Q: A phenylalanine sits on a helix at this site, a greasy ring among many charged side chains. How does the nanobody meet it? The target is a ribbon-helix-helix domain-containing protein from Alphaproteobacteria.

Target sequence: MLQKRSVNISGHATSISLEEEFWDQLKTIAKNKRLGLNDLIAEVDESRVGNLSSELRVFVLKDVLARL

Starting nanobody: EVQLVESGGGLVQAGGSLRLSCAASGFTFSRYNMGWYRQAPGKQRVVVASISSSGNTNYANSVKGRFTISRDNAKNTVYLQMNSLKPEDTAVYYCARISVWAPSGADSWGQGTQVTVSS

Here is the predicted structure of the unmutated complex.
Amino acid sequence: MLQKRSVNISGHATSISLEEEFWDQLKTIAKNKRLGLNDLIAEVDESRVGNLSSELRVFVLKDVLARL
Amino acid sequence: EVQLVESGGGLVQAGGSLRLSCAASGFTFSRYNMGWYRQAPGKQRVVVASISSSGNTNYANSVKGRFTISRDNAKNTVYLQMNSLKPEDTAVYYCARISVWAPSGADSWGQGTQVTVSS
């Protein structure tokens, strides 16, 4: 299920739509790295090439694959 | 070249305090999340505390209320104030530049500083 959330990145409210499974993984990754969810998203956003939602899905995929 | 140099470790009795410092160079310090990790003998290196480029902090449950991470962007330095130290805190403490892309959580590490807490 696609869920839209407002996230504050570098002082700007940004709307992000991700499937619930990706939101759950982002929260888990942030906890494991001892980093706030917004700070995690901001770091992904700094290196993004395209759409932020797409970059976050790719980030989650890479992190999950690295853990297998 | 990224360099992280820790100082301030040593021997301290339980209940005591230490303050670790980490001098950073070779990158735009203010733009990076920074952290302290520790590694006890025979154990994996684990994150103890982090501080984001925005100043937001996060702590492992085992150190909450006792340890405080801080940063001074003008001095390119990150600190760890360690109070109410316990023998379980004995470890090598590493300064780290955090990277969400790195599986270990960091892409650069210091040499580490030994903290030994005696009972």

A: All structures and binding outcomes here come from prediction, not measurement. With each chain numbered sequentially, that ring is the target's Phe59, and the binder's CDR3 loop lays Val100 and Trp101 against it. CDR1 reaches the target's Leu35 and Glu43, while CDR2 meets its Arg34 and Asp39.

Q: Say whether the binder replacement S99N, in CDR3, raises binding.

A: It does, in the prediction, and this variant becomes the running best. Serine and asparagine both only graze the target's Glu43, so the effect may be indirect. The binder's Trp101 leaves target Val44 and gains Glu55 and Lys62, while binder Ser52 loses its hydrogen bond to target Asp39.

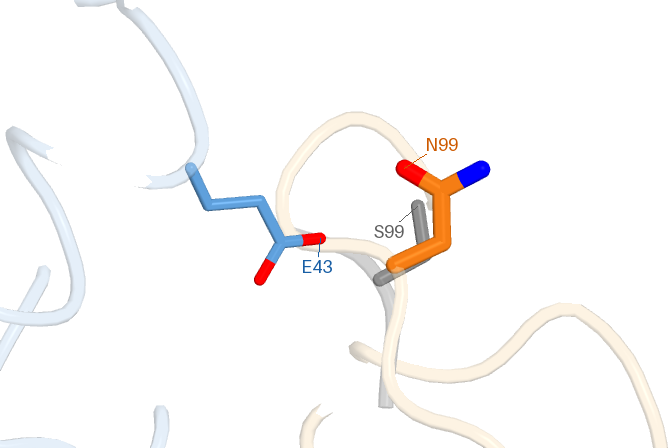
S99N beside target Glu43, with the old side chain gray, the new one orange and the target blue. The close-ups each come from a single predicted structure, whose polar contacts are dashed; the discussion ignores those that don't recur across predictions.

Q: What happens to binding if we go with S54P, in CDR2?

A: It is predicted to improve, so Pro54 is carried forward with Asn99. Either residue just brushes the target's Asp39, but the binder's Ser52 regains its hydrogen bond there. Proline restricts the backbone and may hold the loop in a suitable shape.

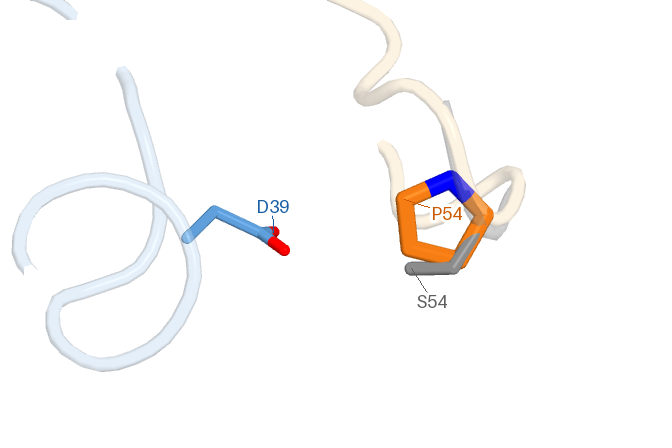
S54P beside target Asp39.

Q: Is W101F, in CDR3, a neutral change as far as binding goes?

A: No, it is predicted to be highly detrimental. Tryptophan lies against the target's Glu55, Phe59 and Lys62. Phenylalanine keeps Phe59 but trades the others for Val44 and Ser47, which suggests that the smaller ring cannot span the same patch.

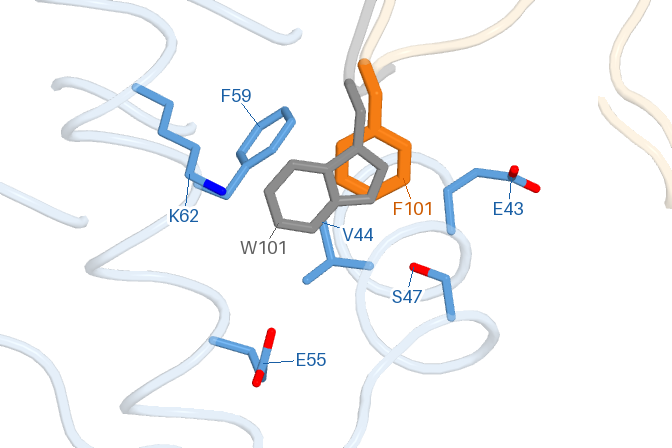
W101F with target Val44, Ser47, Glu55, Phe59 and Lys62.

Q: Would the N33D variant, in CDR1, be a stronger or a weaker candidate?

A: Much weaker, by the prediction. The binder's Asn33 rests on target Leu35 and hydrogen-bonds to Glu43, whereas the variant cannot be placed reliably. Aspartate cannot donate that bond, and its charge is probably repelled by the target's Glu43 and Asp39.

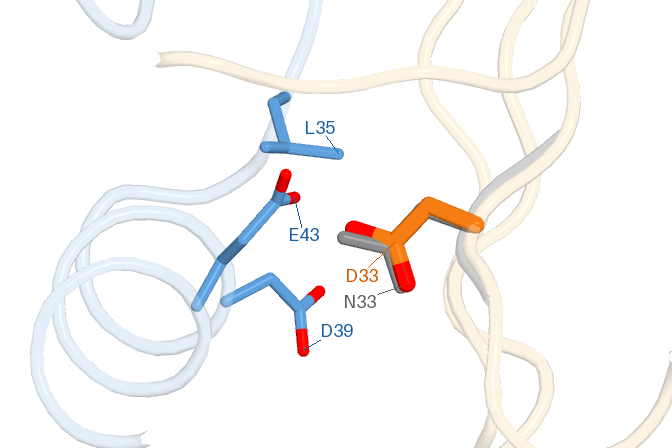
N33D overlaid on the earlier pose, with target Leu35, Asp39 and Glu43.

Q: Can you tell me whether R31M, also in CDR1, damages the interface?

A: Yes, predicted binding suffers. Both side chains only skim the target's Glu46, so direct contacts explain little. Methionine may forfeit a longer-range attraction between arginine and that acid.

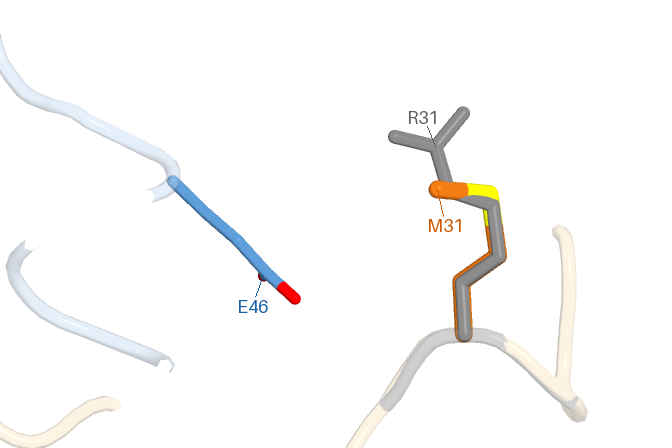
R31M beside target Glu46.

Q: Say whether S50R, in CDR2, raises binding.

A: It doesn't; it lowers predicted binding sharply. The binder's Ser50 hydrogen-bonds to the backbone of target Arg34, and with arginine no dependable complex emerges. A long, positive side chain plausibly crowds a stretch of target that already carries Lys33 and Arg34.

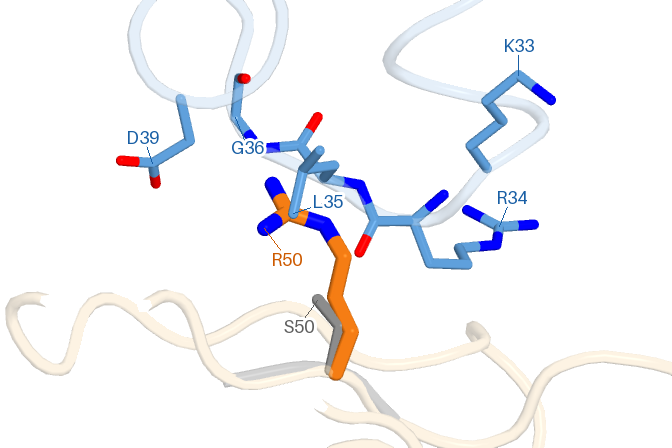
S50R overlaid on the earlier pose, with target Lys33, Arg34, Leu35, Gly36 and Asp39.

Q: What happens if we go with N58W, in CDR2?

A: Modelled binding gets far weaker. Asparagine sits against Arg34 and Leu35 in the target's loop, while the tryptophan variant's placement is uncertain. The double ring may be too bulky to lie there.

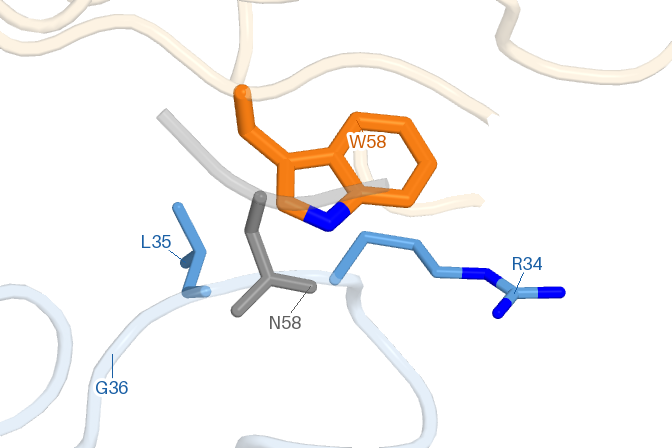
N58W with target Arg34, Leu35 and Gly36.

Q: Is W101I a neutral change?

A: No, the expected loss is large. Tryptophan covers the target's Glu55, Phe59 and Lys62, but isoleucine gives no trustworthy arrangement. Being hydrophobic is apparently not enough without a broad, flat face.

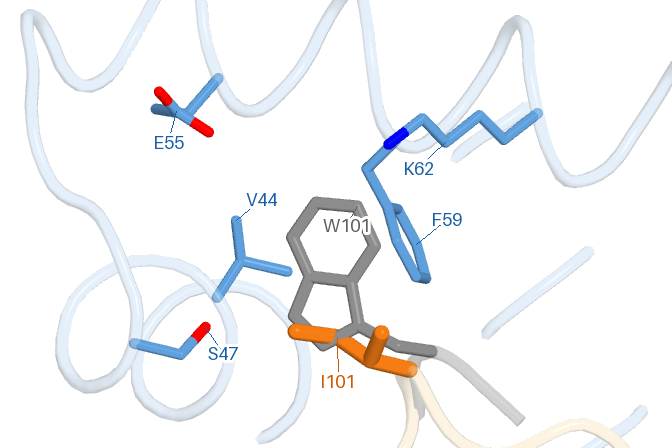
W101I with target Val44, Ser47, Glu55, Phe59 and Lys62.

Q: Would P103Q, in CDR3, make a stronger or a weaker candidate?

A: Neither; it is predicted to be about equivalent, and proline stays. Proline lightly touches the target's Lys33, whereas glutamine reaches target Ala66 and hydrogen-bonds to its backbone. That gain may be offset by a floppier loop.

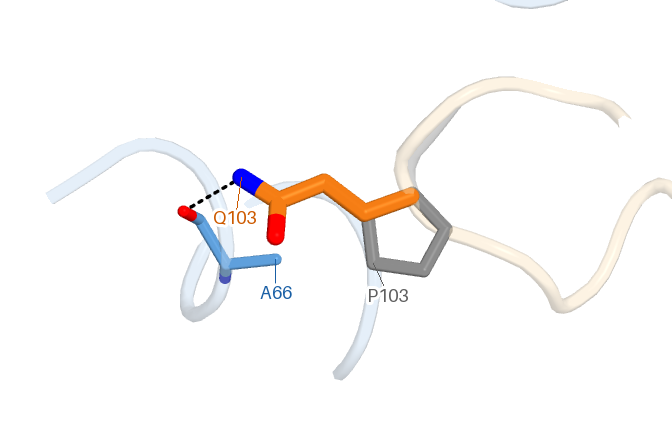
P103Q beside target Ala66.

Q: Can you tell me whether N99Y, in CDR3, damages the interface?

A: Yes, binding is expected to suffer, so Asn99 stays. Tyrosine has the same marginal contact with target Glu43 as asparagine and serine. The contacts do not explain why asparagine leads the three.

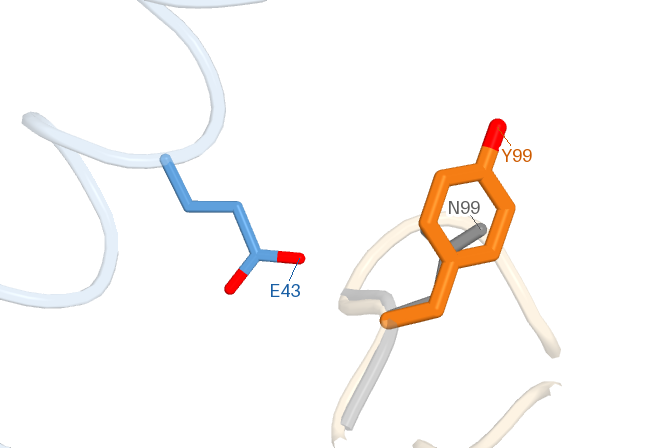
N99Y beside target Glu43.

Q: Say whether V100I, next along the loop, raises binding.

A: It doesn't; computed binding falls steeply. Valine nestles among the target's Lys33, Leu40, Glu43 and Phe59, with its backbone hydrogen-bonded to Lys33 and Glu43. The isoleucine variant finds no convincing fit, suggesting that this pocket has no room for one more carbon.

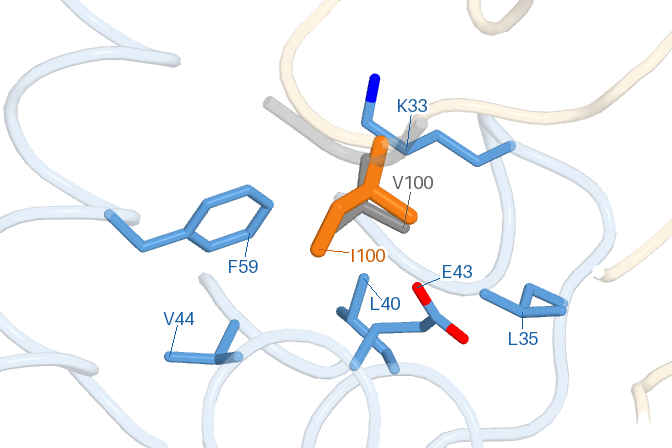
V100I with target Lys33, Leu40, Glu43 and Phe59.

Q: What happens to binding with G105M, in CDR3?

A: It is predicted to get much weaker. Glycine hardly touches the target's Lys33, yet methionine leaves the whole complex in doubt. The loop may need glycine's small size or its unusual backbone freedom.

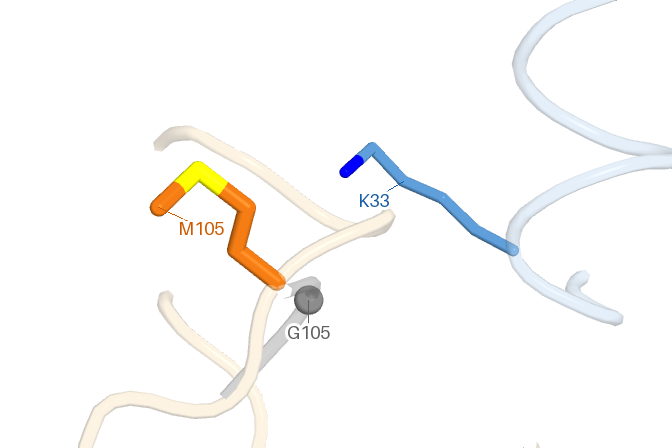
G105M overlaid on the earlier pose, with target Lys33.

Q: Is N33A, in CDR1, neutral as far as binding goes?

A: Yes, roughly neutral in the prediction, and Asn33 is kept. Alanine gives up the packing on target Leu35 and the hydrogen bond to Glu43, and the binder's Val100 loses its backbone bond to Glu43 too. Those contacts seem dispensable, which points to charge as the trouble with aspartate.

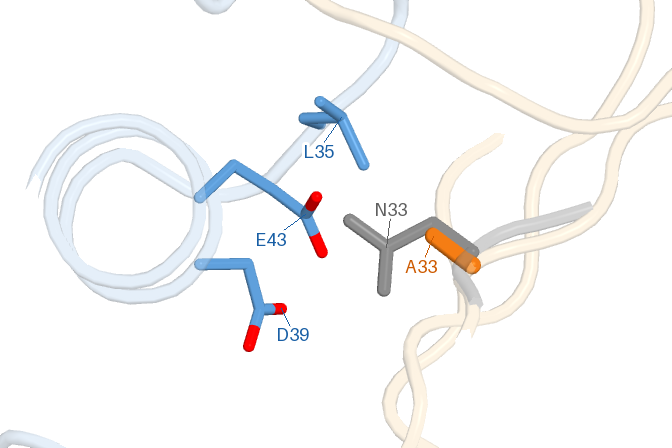
N33A with target Leu35, Asp39 and Glu43.

Q: Would the Y59L variant, in the binder's CDR2, be stronger or weaker?

A: Neither; modelled binding is about the same, so the running best stands. Both side chains sit at the fringe of target Arg34. The binder's Ile98 picks up contact with target Leu35, without evident benefit.

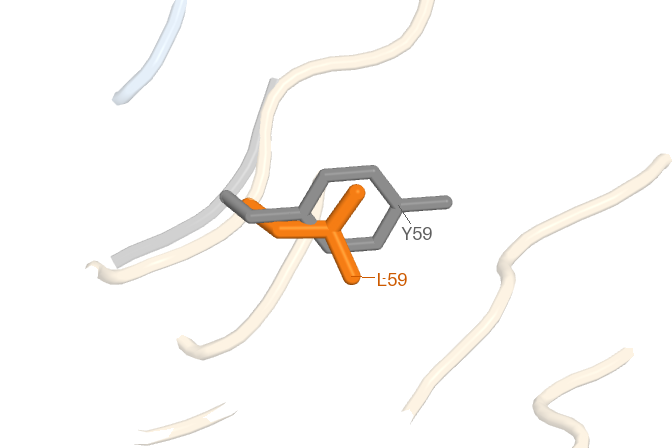
Y59L, with no target residue close enough to draw.

Q: Can you tell me whether I98H, in CDR3, damages the interface?

A: Yes, predicted binding suffers badly. Isoleucine grazes the target's Glu43, and histidine grazes both that and Lys33, while the binder's Asn58 comes off target Leu35. These small shifts hardly account for the loss; perhaps a polar ring disturbs how the binder's loops sit together.

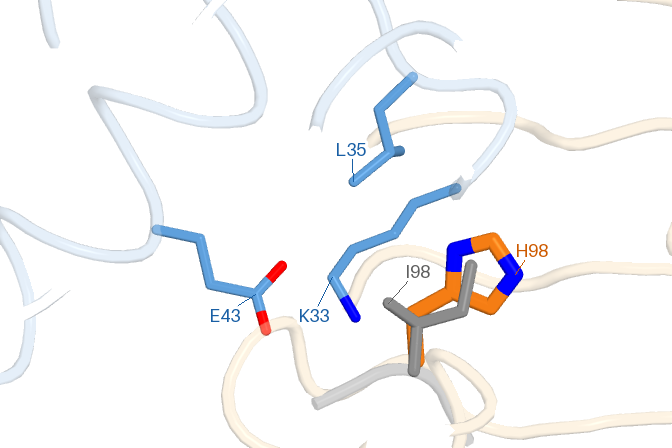
I98H with target Lys33, Leu35 and Glu43.

Q: Say whether S50V, in CDR2, raises binding.

A: It does, according to the prediction, and this variant becomes the running best. Serine's hydrogen bond to the backbone of target Arg34 gives way to valine packing against Arg34 and Leu35. The binder's Arg31 also gains a salt bridge with target Glu46. A compact hydrophobic group seems to fill space that serine leaves open and arginine would overrun.

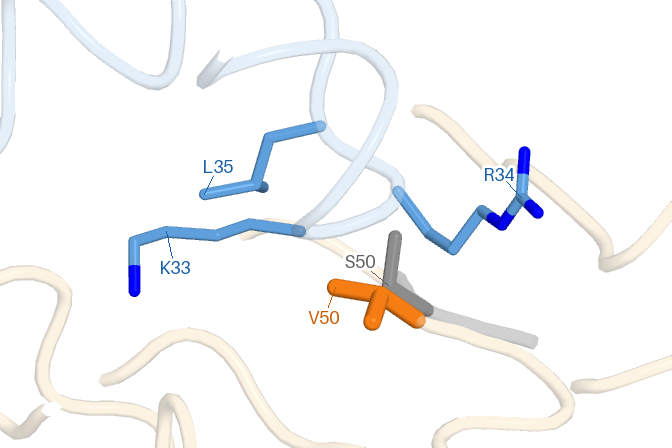
S50V with target Lys33, Arg34 and Leu35.

Q: What happens if we go with W101F now that Val50 is present?

A: Predicted binding gets weaker, though the drop is less severe than before. Tryptophan here hydrogen-bonds to the target's Ser47 besides covering Glu55, Phe59 and Lys62. Phenylalanine, which lacks the ring NH for that bond, again settles on Val44, Ser47 and Phe59. The binder's Pro103 also loses contact with target Ala66.

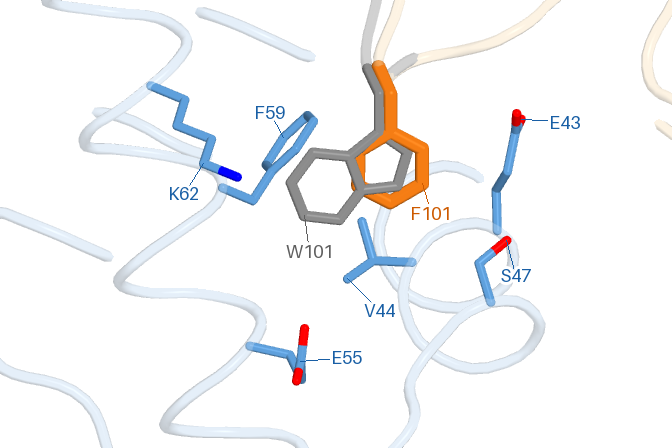
W101F with target Val44, Ser47, Glu55, Phe59 and Lys62.

Q: Is W101T a neutral replacement?

A: No, it is computed to be very detrimental. Of tryptophan's partners on the target, threonine keeps only Phe59. The binder also loses Ala102's backbone hydrogen bond to target Lys33 and Pro103's contact with target Ala66, so the large ring probably helps seat its neighbours.

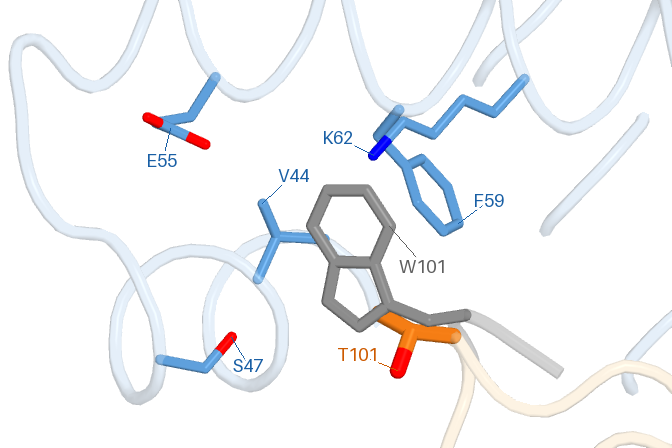
W101T with target Val44, Ser47, Glu55, Phe59 and Lys62.

Q: Which variant is best overall?

A: The one combining S99N, S54P and S50V. Its predicted binding is far better than the start's, and its interface is modelled with confidence.

Final sequence: EVQLVESGGGLVQAGGSLRLSCAASGFTFSRYNMGWYRQAPGKQRVVVAVISSPGNTNYANSVKGRFTISRDNAKNTVYLQMNSLKPEDTAVYYCARINVWAPSGADSWGQGTQVTVSS

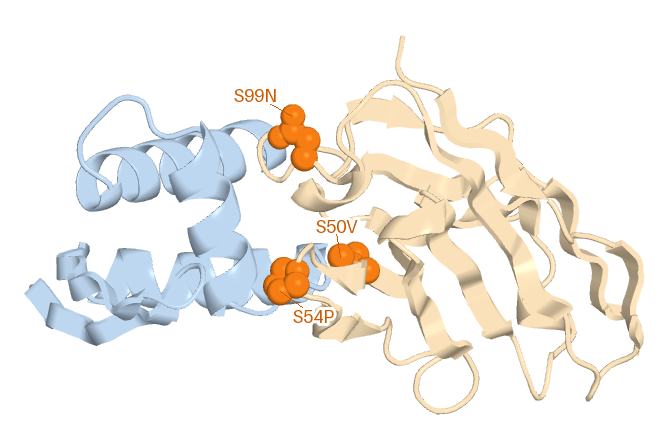
The whole final complex, with the target pale blue, the binder pale orange and side chains that differ from the start as orange spheres.

Q: So what does this target want from a binder?

A: The predictions favor a closely fitted CDR3 over the target's Phe59: valine at binder position 100, where even isoleucine fares poorly, and tryptophan at 101, reaching target Ser47, Glu55 and Lys62. Against the target's Arg34 and Leu35, they favor a small hydrophobic residue at binder position 50 and a modest one such as asparagine at 58.

Polar partners meet the target's acids: binder Ser52 and Asn56 at Asp39, Arg31 at Glu46, and Asn33 at Glu43, though alanine serves about as well there. The binder's Pro54, Ile98, Asn99 and Gly105 are preferred despite little direct contact, possibly because they shape the loops, while its positions 59 and 103 each tolerate the replacement tried. The predictions argue against a negative charge at binder position 33, bulk at 50, 58, 100 or 105, and a smaller side chain at 101.